# A helical minibinder against ribosome-binding factor A

The binder covers a surface of ribosome-binding factor A, from Candidatus Moranbacteria, made up of β-strands, neighboring loops and flanking helices. It has 69 residues and faces the target with its second and third helices.

Target sequence: MTYSRIDRINELIKETLAEIIQEEAEISPGVFLTVVKVDTSRDLRYARVFVSVFPERKFQKTIDLLRKKIYSIQGTLNKKLHMKPLPRIEFVADKTEVEADKIEKLLKEIK

Starting binder: SRRREARLDRVFQRRKRAVRAAPGDPAAKERAWKAAQALNLYKQRNPNPSRAFVRLYREMLRFSEEVYQ

Predicted complex (target, then binder):
């Protein structure tokens, strides 16, 4: 069940980071960051964290902020996750249509 | 859960009203921002929220673009 374990780890990291970033990153009011997915290596040493930002014009500034705070965010993640090995995270821009399409679908469904 | 969605709605609506009543009040804007962040976290953790929550989330995005520019 190794595939199922990685999926659970990805979801755990995703949920935990969404909370940590909201509490610690000091993202500017009006800017919304979403952790879209997490891709943890099979040896659990590394995790790519795909993020998107709304509105899009704020994307680069927000990514730069996350990268400046990477040590603090990683430290808090380490404290909340008691796993070994503990993945080293890296923030990756998610420029795919998946997140934009989800937001657009939500907006259309309301109308 | 639906109870959590209803609480998020009540809190956001109250804080939105406070911003509307005092548009220059930074404390009111800060409190509304905290409520907006709570909606965003809930949305990230709940891929199939109620139709009412989707409406609330859309309203929050419009409000936030108006107020926090």
């Amino acid at each position: 069940m190794t595939y199922s374990r990685i999926d659970r780890i990805n979801e755990l990291i995703k949920e935990t980071l969404a909370e940590i970033i909201q509490e610690e990153a000091e993202i500017s009011p009006g800017v919304f960051l979403t952790v879209v997915k997490v891709d943890t290596s099979r040896d659990l040493r590394y995790a790519r964290v795909f993020v998107s930002v709304f509105p899009e014009r704020k994307f680069q500034k927000t990514i730069d902020l996350l990268r400046k705070k990477i040590y603090s965010i990683q430290g808090t993640l380490n404290k909340k996750l008691h796993m070994k090995p503990l993945p080293r995270i890296e923030f990756v821009a998610d420029k795919t249509e998946v997140e934009a399409d989800k937001i657009e679908k939500l907006l259309k469904e309301i109308k | 859960s639906r109870r959590r969605e209803a609480r998020l709605d009540r809190v956001f609506q109250r804080r939105k009203r406070a911003v509307r009543a005092a548009p220059g009040d930074p404390a009111a804007k800060e409190r509304a921002w905290k409520a907006a962040q709570a909606l965003n976290l809930y949305k990230q953790r709940n891929p199939n929220p109620s139709r009412a929550f989707v409406r609330l989330y859309r309203e929050m995005l419009r409000f936030s673009e108006e107020v926090y520019q």

Every structure and effect described here comes from prediction, and no binding was measured. Mutations are always in the binder, and each design is built from and compared with the best design so far.

## K43Y

Q: Binder Lys43, in helix 2, forms a salt bridge with target Glu99. What happens with tyrosine there?

A: Predicted binding is about the same, so the mutation is not kept. Tyr43 lies against target Lys102 and Leu106, and this packing may offset the lost charge pair.

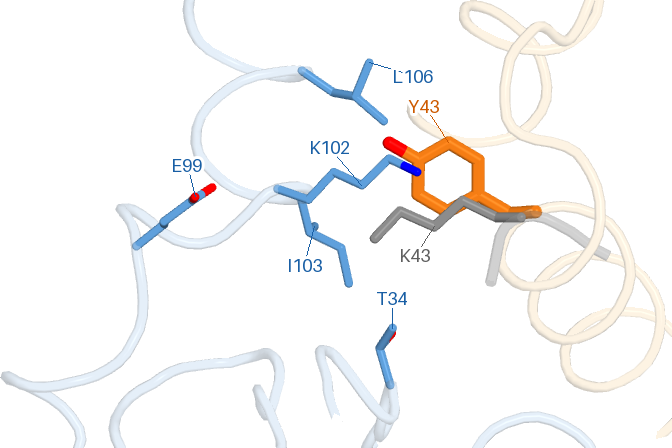
K43Y near target Glu99, Lys102 and Leu106, with the old side chain gray, the new one orange and target residues blue. Throughout, dashed lines are the polar contacts of just the one model drawn; a bond that most other predictions lack is treated as absent in the text.

## N40L/R45Y

Q: In helix 2, Asn40 touches target Phe32 and hydrogen-bonds to the Leu33 backbone, while Arg45 bonds to the target's Glu15 backbone and pairs with Glu19. How do leucine and tyrosine fare?

A: The pair is computed to be highly unfavorable, and the binder cannot be placed reliably. Losing both polar anchors is a plausible cause, though their shares are unknown.

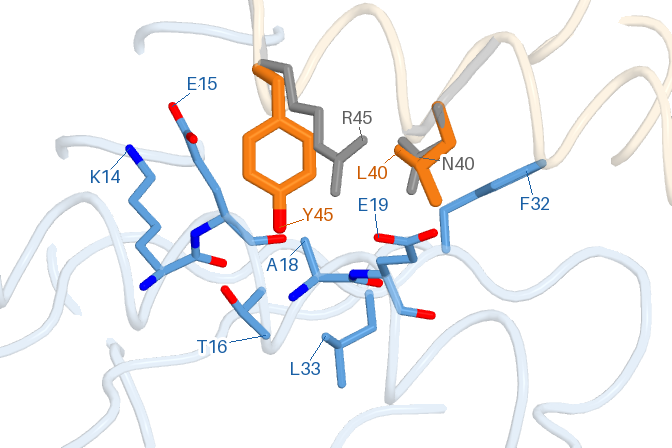
N40L/R45Y overlaid on the earlier pose, near target Glu15, Glu19, Phe32 and Leu33.

## Y68L

Q: Tyr68, in the binder's tail, rests on target Pro29 and Gly30. What does leucine do?

A: It is predicted to diminish binding. Leu68 only grazes that loop, and the binder's links to target Glu99 and Leu33 from Lys43 and Gln44 disappear. A flat ring probably covers proline and glycine better than a short, branched chain.

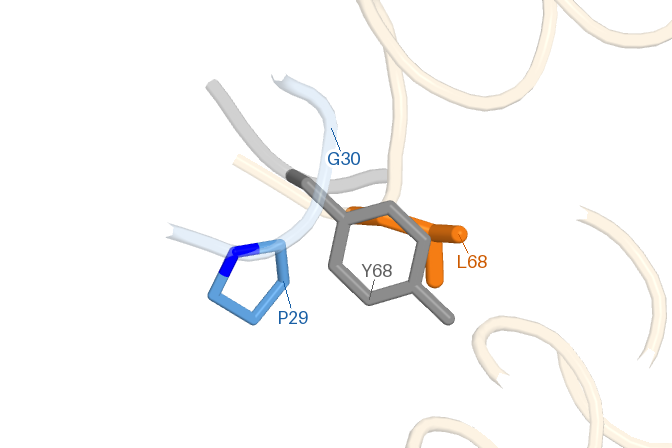
Y68L beside target Pro29 and Gly30.

## K43L/Q44L

Q: Lys43 pairs with target Glu99, and Gln44 touches target Thr34 while bonding to the Leu33 and Val35 backbone. What if both become leucine?

A: This design underperforms in silico. Leu43 meets target Leu106 and makes a backbone hydrogen bond with Lys102, while Leu44 turns to target Ala18. Leucine's side chain cannot hydrogen-bond to the strand, a likely cost, although neither mutation is tested alone.

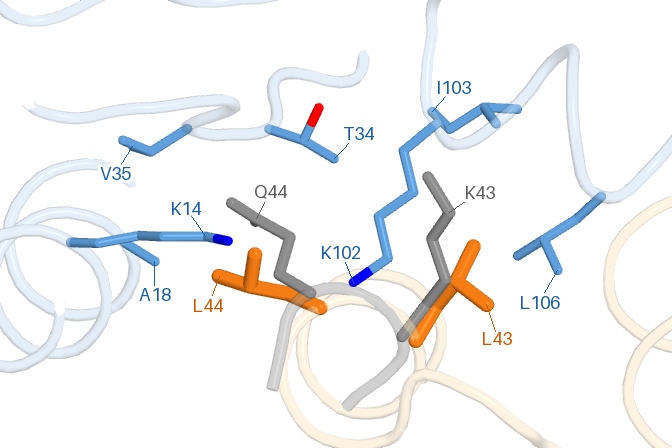
K43L/Q44L near target Ala18, Thr34, Val35, Lys102 and Leu106.

## L41V/R55K

Q: Leu41 in helix 2 contacts target Ala18 and Gln22, and Arg55 in helix 3 contacts target Ile110. How do valine and lysine compare?

A: Together they are computed to be unfavorable. Val41 just brushes Gln22, Lys55 finds no lasting partner, and the binder's links to target Glu99 and Glu15 are lost. Shorter reach may be responsible.

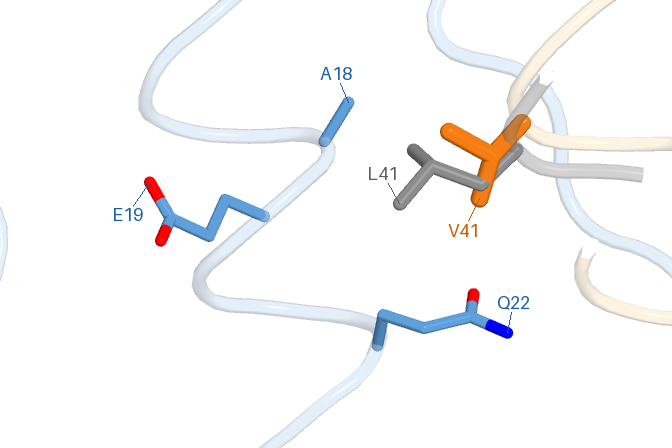
L41V near target Ala18, Glu19 and Gln22.

## E65Q

Q: Glu65, in helix 3, lies against target Phe54. What follows from swapping its acid for an amide?

A: The swap is predicted to boost binding, giving a new best design so far. Gln65 keeps Phe54, adds target Pro55 and hydrogen-bonds to the target's Gly30 backbone. An amide can donate a hydrogen bond where a carboxylate cannot, which may explain the gain.

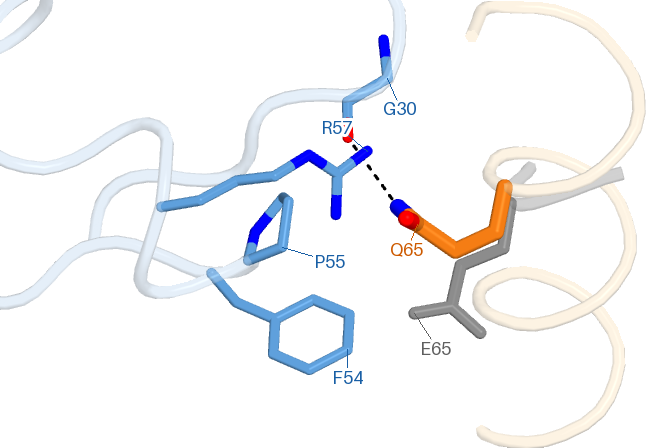
E65Q near target Gly30, Phe54 and Pro55.

## D9E/Q65E

Q: Asp9, in helix 1, has no regular target contact, whereas Gln65 engages target Gly30, Phe54 and Pro55. What if both become glutamate?

A: The design underperforms in silico. Glu9 stays off the interface, and Glu65 only skims target Phe54, Pro55 and Arg57. The missing Gly30 bond is the likelier cause.

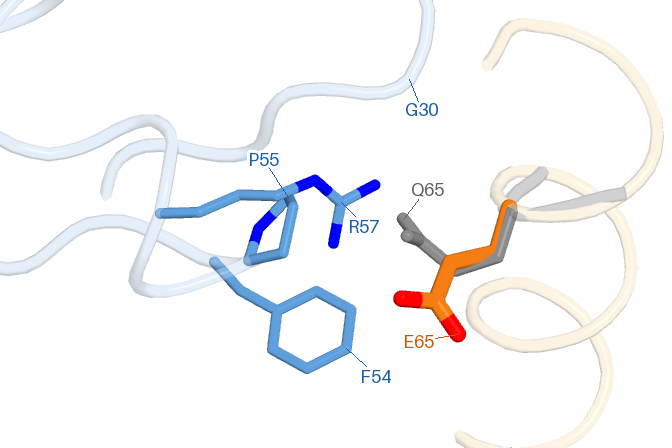
Q65E near target Gly30, Phe54, Pro55 and Arg57.

## L41Q/R58K

Q: Leu41 sits on target Ala18, and Arg58, in helix 3, on target Leu107. What do glutamine and lysine bring?

A: They are predicted to diminish binding. Lys58 still reaches Leu107, but Gln41 trades Ala18 for target Gln22, and binder Gln65 loses its bond to target Gly30. A polar residue may suit the small, nonpolar Ala18 poorly, though Lys58 could contribute.

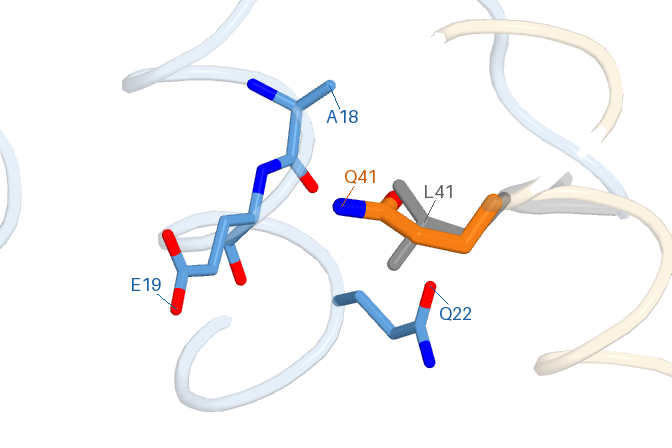
L41Q near target Ala18, Glu19 and Gln22.

## W33M

Q: Trp33, in helix 2, spans target Pro29, Gly30 and Phe32. How does methionine compare?

A: Methionine is computed to be unfavorable. It keeps only a faint contact with Gly30, and new hydrogen bonds from binder Gln37 to target Val31 and binder Gln65 to target Arg57 do not compensate. This loop appears to need a broad ring.

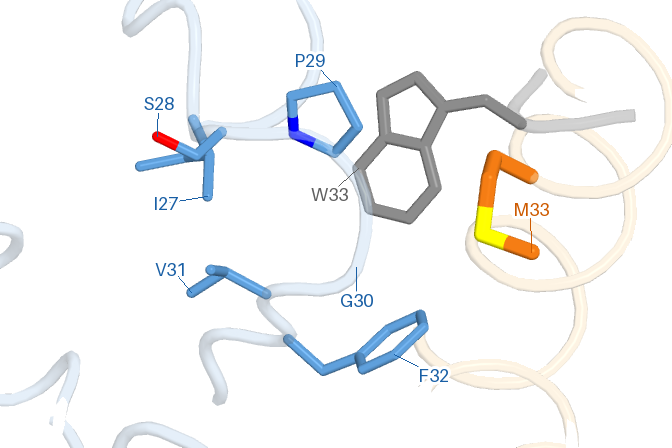
W33M beside target Pro29, Gly30 and Phe32.

## L41R/K43Y

Q: Leu41 touches target Ala18, while Lys43 pairs with target Glu99 and touches Ile103. What happens with arginine and tyrosine?

A: The combination underperforms in silico. Arg41 hydrogen-bonds to target Gln22 and Tyr43 meets target Leu106, but the binder shifts and loses its bonds to the target's Leu33 backbone. K43Y alone was neutral in the starting design, so suspicion falls on the long, charged Arg41.

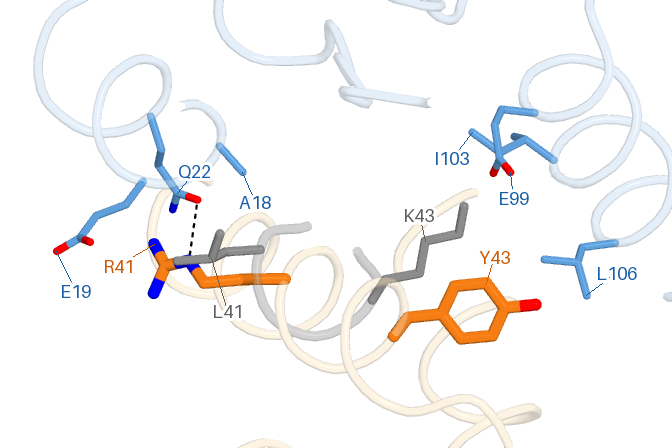
L41R/K43Y near target Ala18, Gln22, Glu99 and Leu106.

## R55Q

Q: Arg55 now makes only glancing contact with target Ile110. What does glutamine change?

A: Predicted binding hardly moves, and the mutation is set aside. Gln55 has no stable partner, and binder Gln65 slips off target Pro55. Position 55 seems to contribute little.

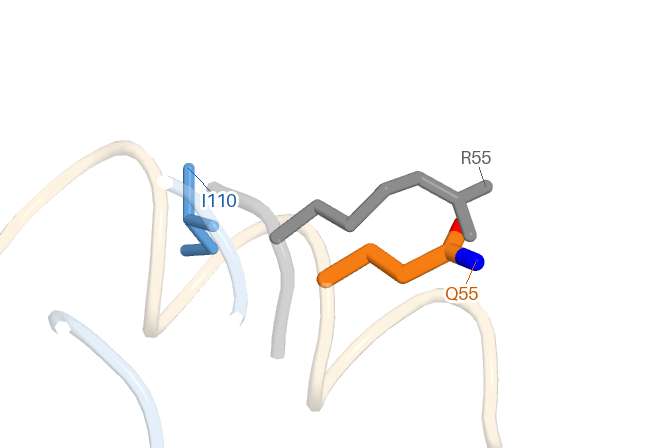
R55Q near target Ile110.

## Q44R/Y68L

Q: Gln44 holds the target strand from Leu33 to Val35, and Tyr68 covers target Pro29 and Gly30. How do arginine and leucine fare?

A: They are predicted to diminish binding sharply, leaving no trustworthy placement. Y68L was already costly alone, and arginine may add to the damage by being too long for glutamine's backbone bonds.

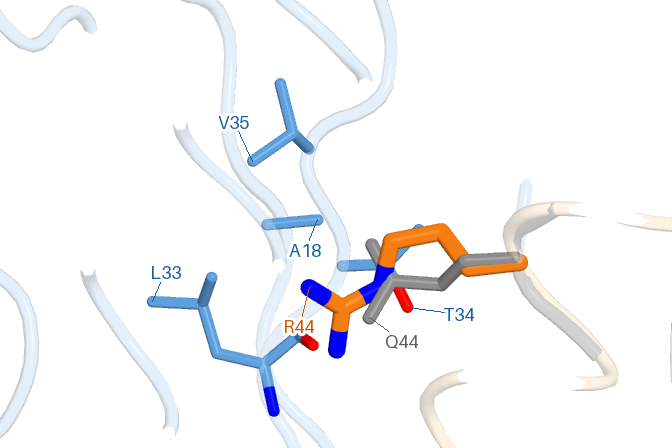
Q44R overlaid on the earlier pose, near target Leu33, Thr34 and Val35.

## N40H/Q65E

Q: Asn40 touches target Phe32 and bonds to the Leu33 backbone, while Gln65 engages target Gly30, Phe54 and Pro55. What about histidine and glutamate?

A: This design outperforms in silico and becomes the best design so far. His40 keeps Asn40's contacts and also packs against Leu33, while Glu65 leaves the interface. Binder Gln37 gains a bond to target Gln22, and binder Gln44 loses its bond to Leu33. Since Q65E restores the starting residue, N40H is the only net change and earns the credit, probably by combining hydrogen bonding with a ring's packing surface.

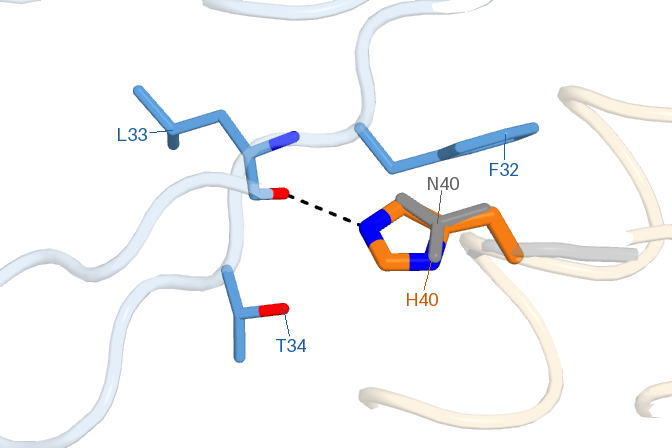
N40H near target Phe32, Leu33 and Thr34.

## Q13E/K43Y

Q: Neither Gln13, in helix 1, nor Lys43 now contacts the target consistently. What do glutamate and tyrosine do?

A: The pair is computed to be roughly neutral and is not kept. Glu13 makes no contact. Tyr43 and binder Tyr57 and Arg58 gather on target Leu106, but binder Ala36 and Leu61 leave target Phe32 and Phe54, so gains and losses may cancel.

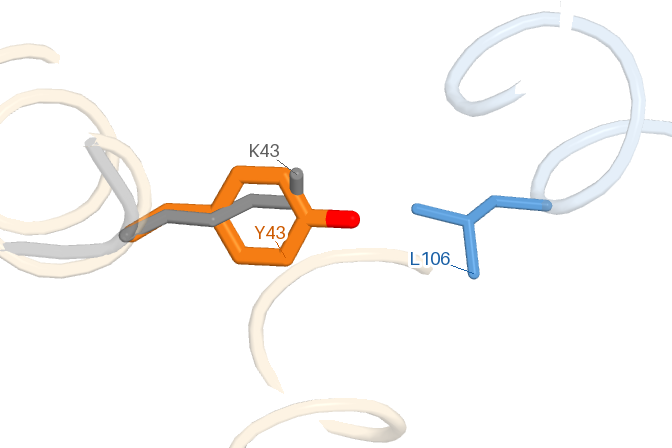
K43Y near target Leu106, with the old binder overlaid on the new pose.

## Q37N/S64E

Q: Gln37, in helix 2, touches target Gln22 and shares a backbone hydrogen bond with it, while Ser64, in helix 3, touches target Phe32. What if they become asparagine and glutamate?

A: The design underperforms badly in silico, with no dependable binding position. A larger, charged side chain may fit poorly against Phe32, but this pair cannot separate the two effects.

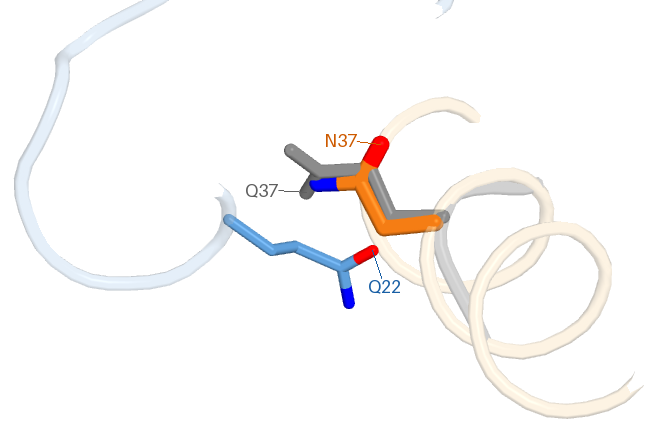
Q37N overlaid on the earlier pose, near target Gln22.

## Q37N

Q: What does shortening Gln37, the partner of target Gln22, do by itself?

A: It is predicted to diminish binding. Asn37 still touches Gln22, but the hydrogen bond is gone, perhaps because the shorter residue changes their fit. The milder loss suggests that S64E added harm of its own.

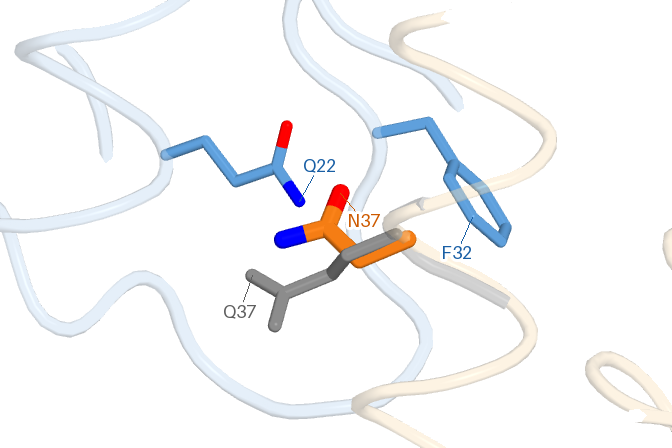
Q37N near target Gln22 and Phe32, with the old binder overlaid on the new pose.

## H40W/L41M

Q: His40 sits against target Phe32 and Leu33, and Leu41 against target Ala18. How do tryptophan and methionine compare?

A: They are computed to be strongly unfavorable. Trp40 reaches target Phe32, Phe54 and Thr34 but gives up Leu33, and Met41 loses contact. The binder shifts, breaking its bonds to target Gln22 and Val35. Tryptophan may be too bulky here, although methionine could share the blame.

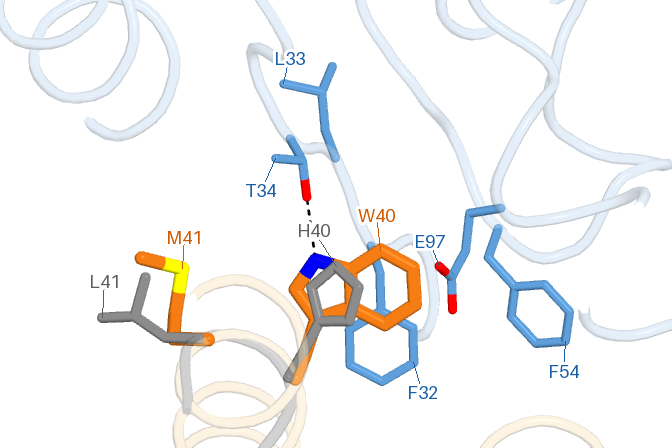
H40W/L41M near target Phe32, Leu33, Thr34 and Phe54, with the old binder overlaid on the new pose.

## R4E

Q: Arg4, in helix 1, has no persistent target contact. What does reversing its charge do?

A: The design performs about equally in silico and is not kept. Glu4 also stays clear of the target, which fits the small effect. Helix 3 gains contacts with target Leu106, Glu109 and Ile110 but loses Phe54.

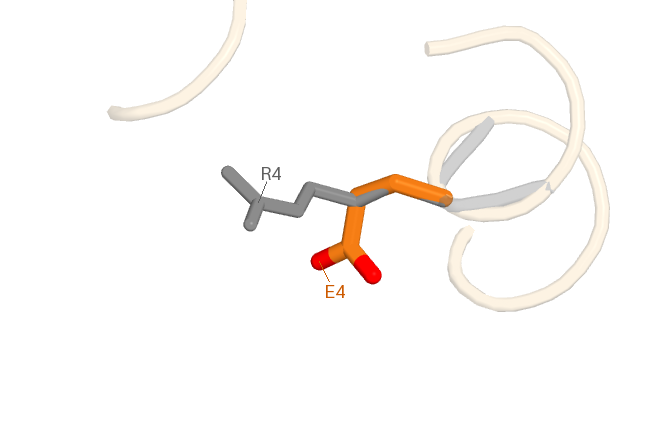
R4E with the old binder overlaid on the new pose and no target residue close enough to draw.

## R4E/K43Y

Q: Arg4 and Lys43 both lack a regular target partner. What happens when they become glutamate and tyrosine together?

A: The pair is predicted to boost binding and is kept. Glu4 remains off the interface, and Tyr43 lightly touches target Glu99, Ile103 and Leu106. Binder Arg51 now bonds to the target's Leu107 backbone and touches Ile110, while binder Val54 meets Leu106. Neither mutation helped alone, and their own contacts do not explain the gain, though helix 3 may be better seated.

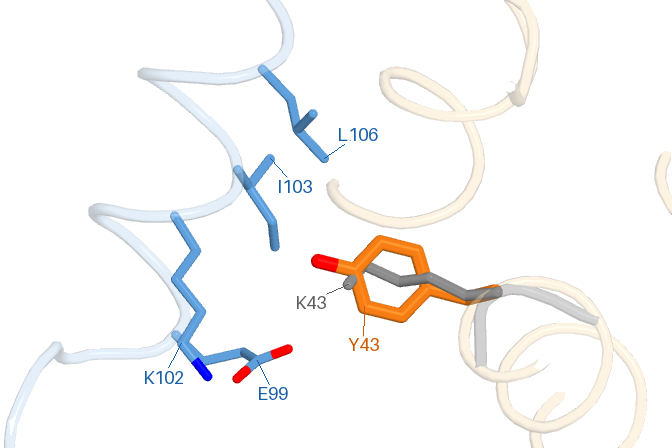
K43Y near target Glu99, Ile103 and Leu106, with the old binder overlaid on the new pose.

## What this target wants from a binder

The best design overall carries R4E/N40H/K43Y. It far outperforms the start in silico, and its interface is modelled with confidence.

Final binder: SRREEARLDRVFQRRKRAVRAAPGDPAAKERAWKAAQALHLYYQRNPNPSRAFVRLYREMLRFSEEVYQ

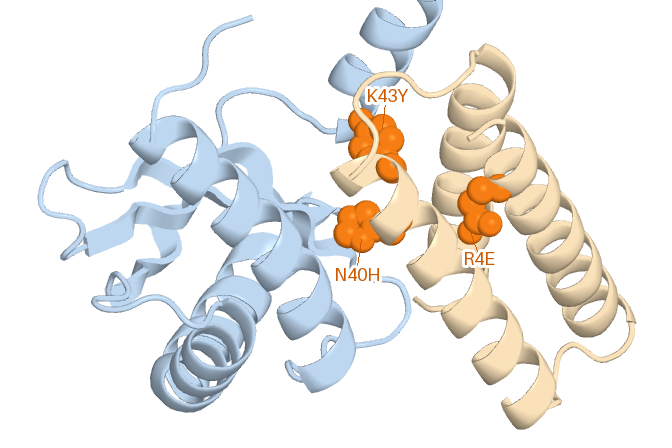
The final complex, with the target pale blue, the binder pale orange and side chains that differ from the start as orange spheres.

The predictions favor broad aromatic rings at binder positions 33 and 68, over the target's Pro29–Gly30 loop. Target Phe32 is the hub, surrounded by binder Trp33, Ala36, His40, Met60, Leu61 and Ser64.

Along the target strand, they favor side chains that both pack and hydrogen-bond: histidine at binder position 40 and glutamine at 44. Binder Gln37, Leu41 and Arg45 hold target Gln22, Ala18 and Glu19, respectively. Binder Arg51, Val54, Tyr57 and Arg58 cover the target's C-terminal end, though of these only Arg58 was varied, and never alone. Glutamate at 4 and tyrosine at 43 are favored only together.

The predictions argue against removing the rings at 33 and 68 or shortening Gln37. Paired mutations also caution, less firmly, against replacing Leu41, Gln44 or Arg45, placing leucine or tryptophan at 40, or putting a charge at 64.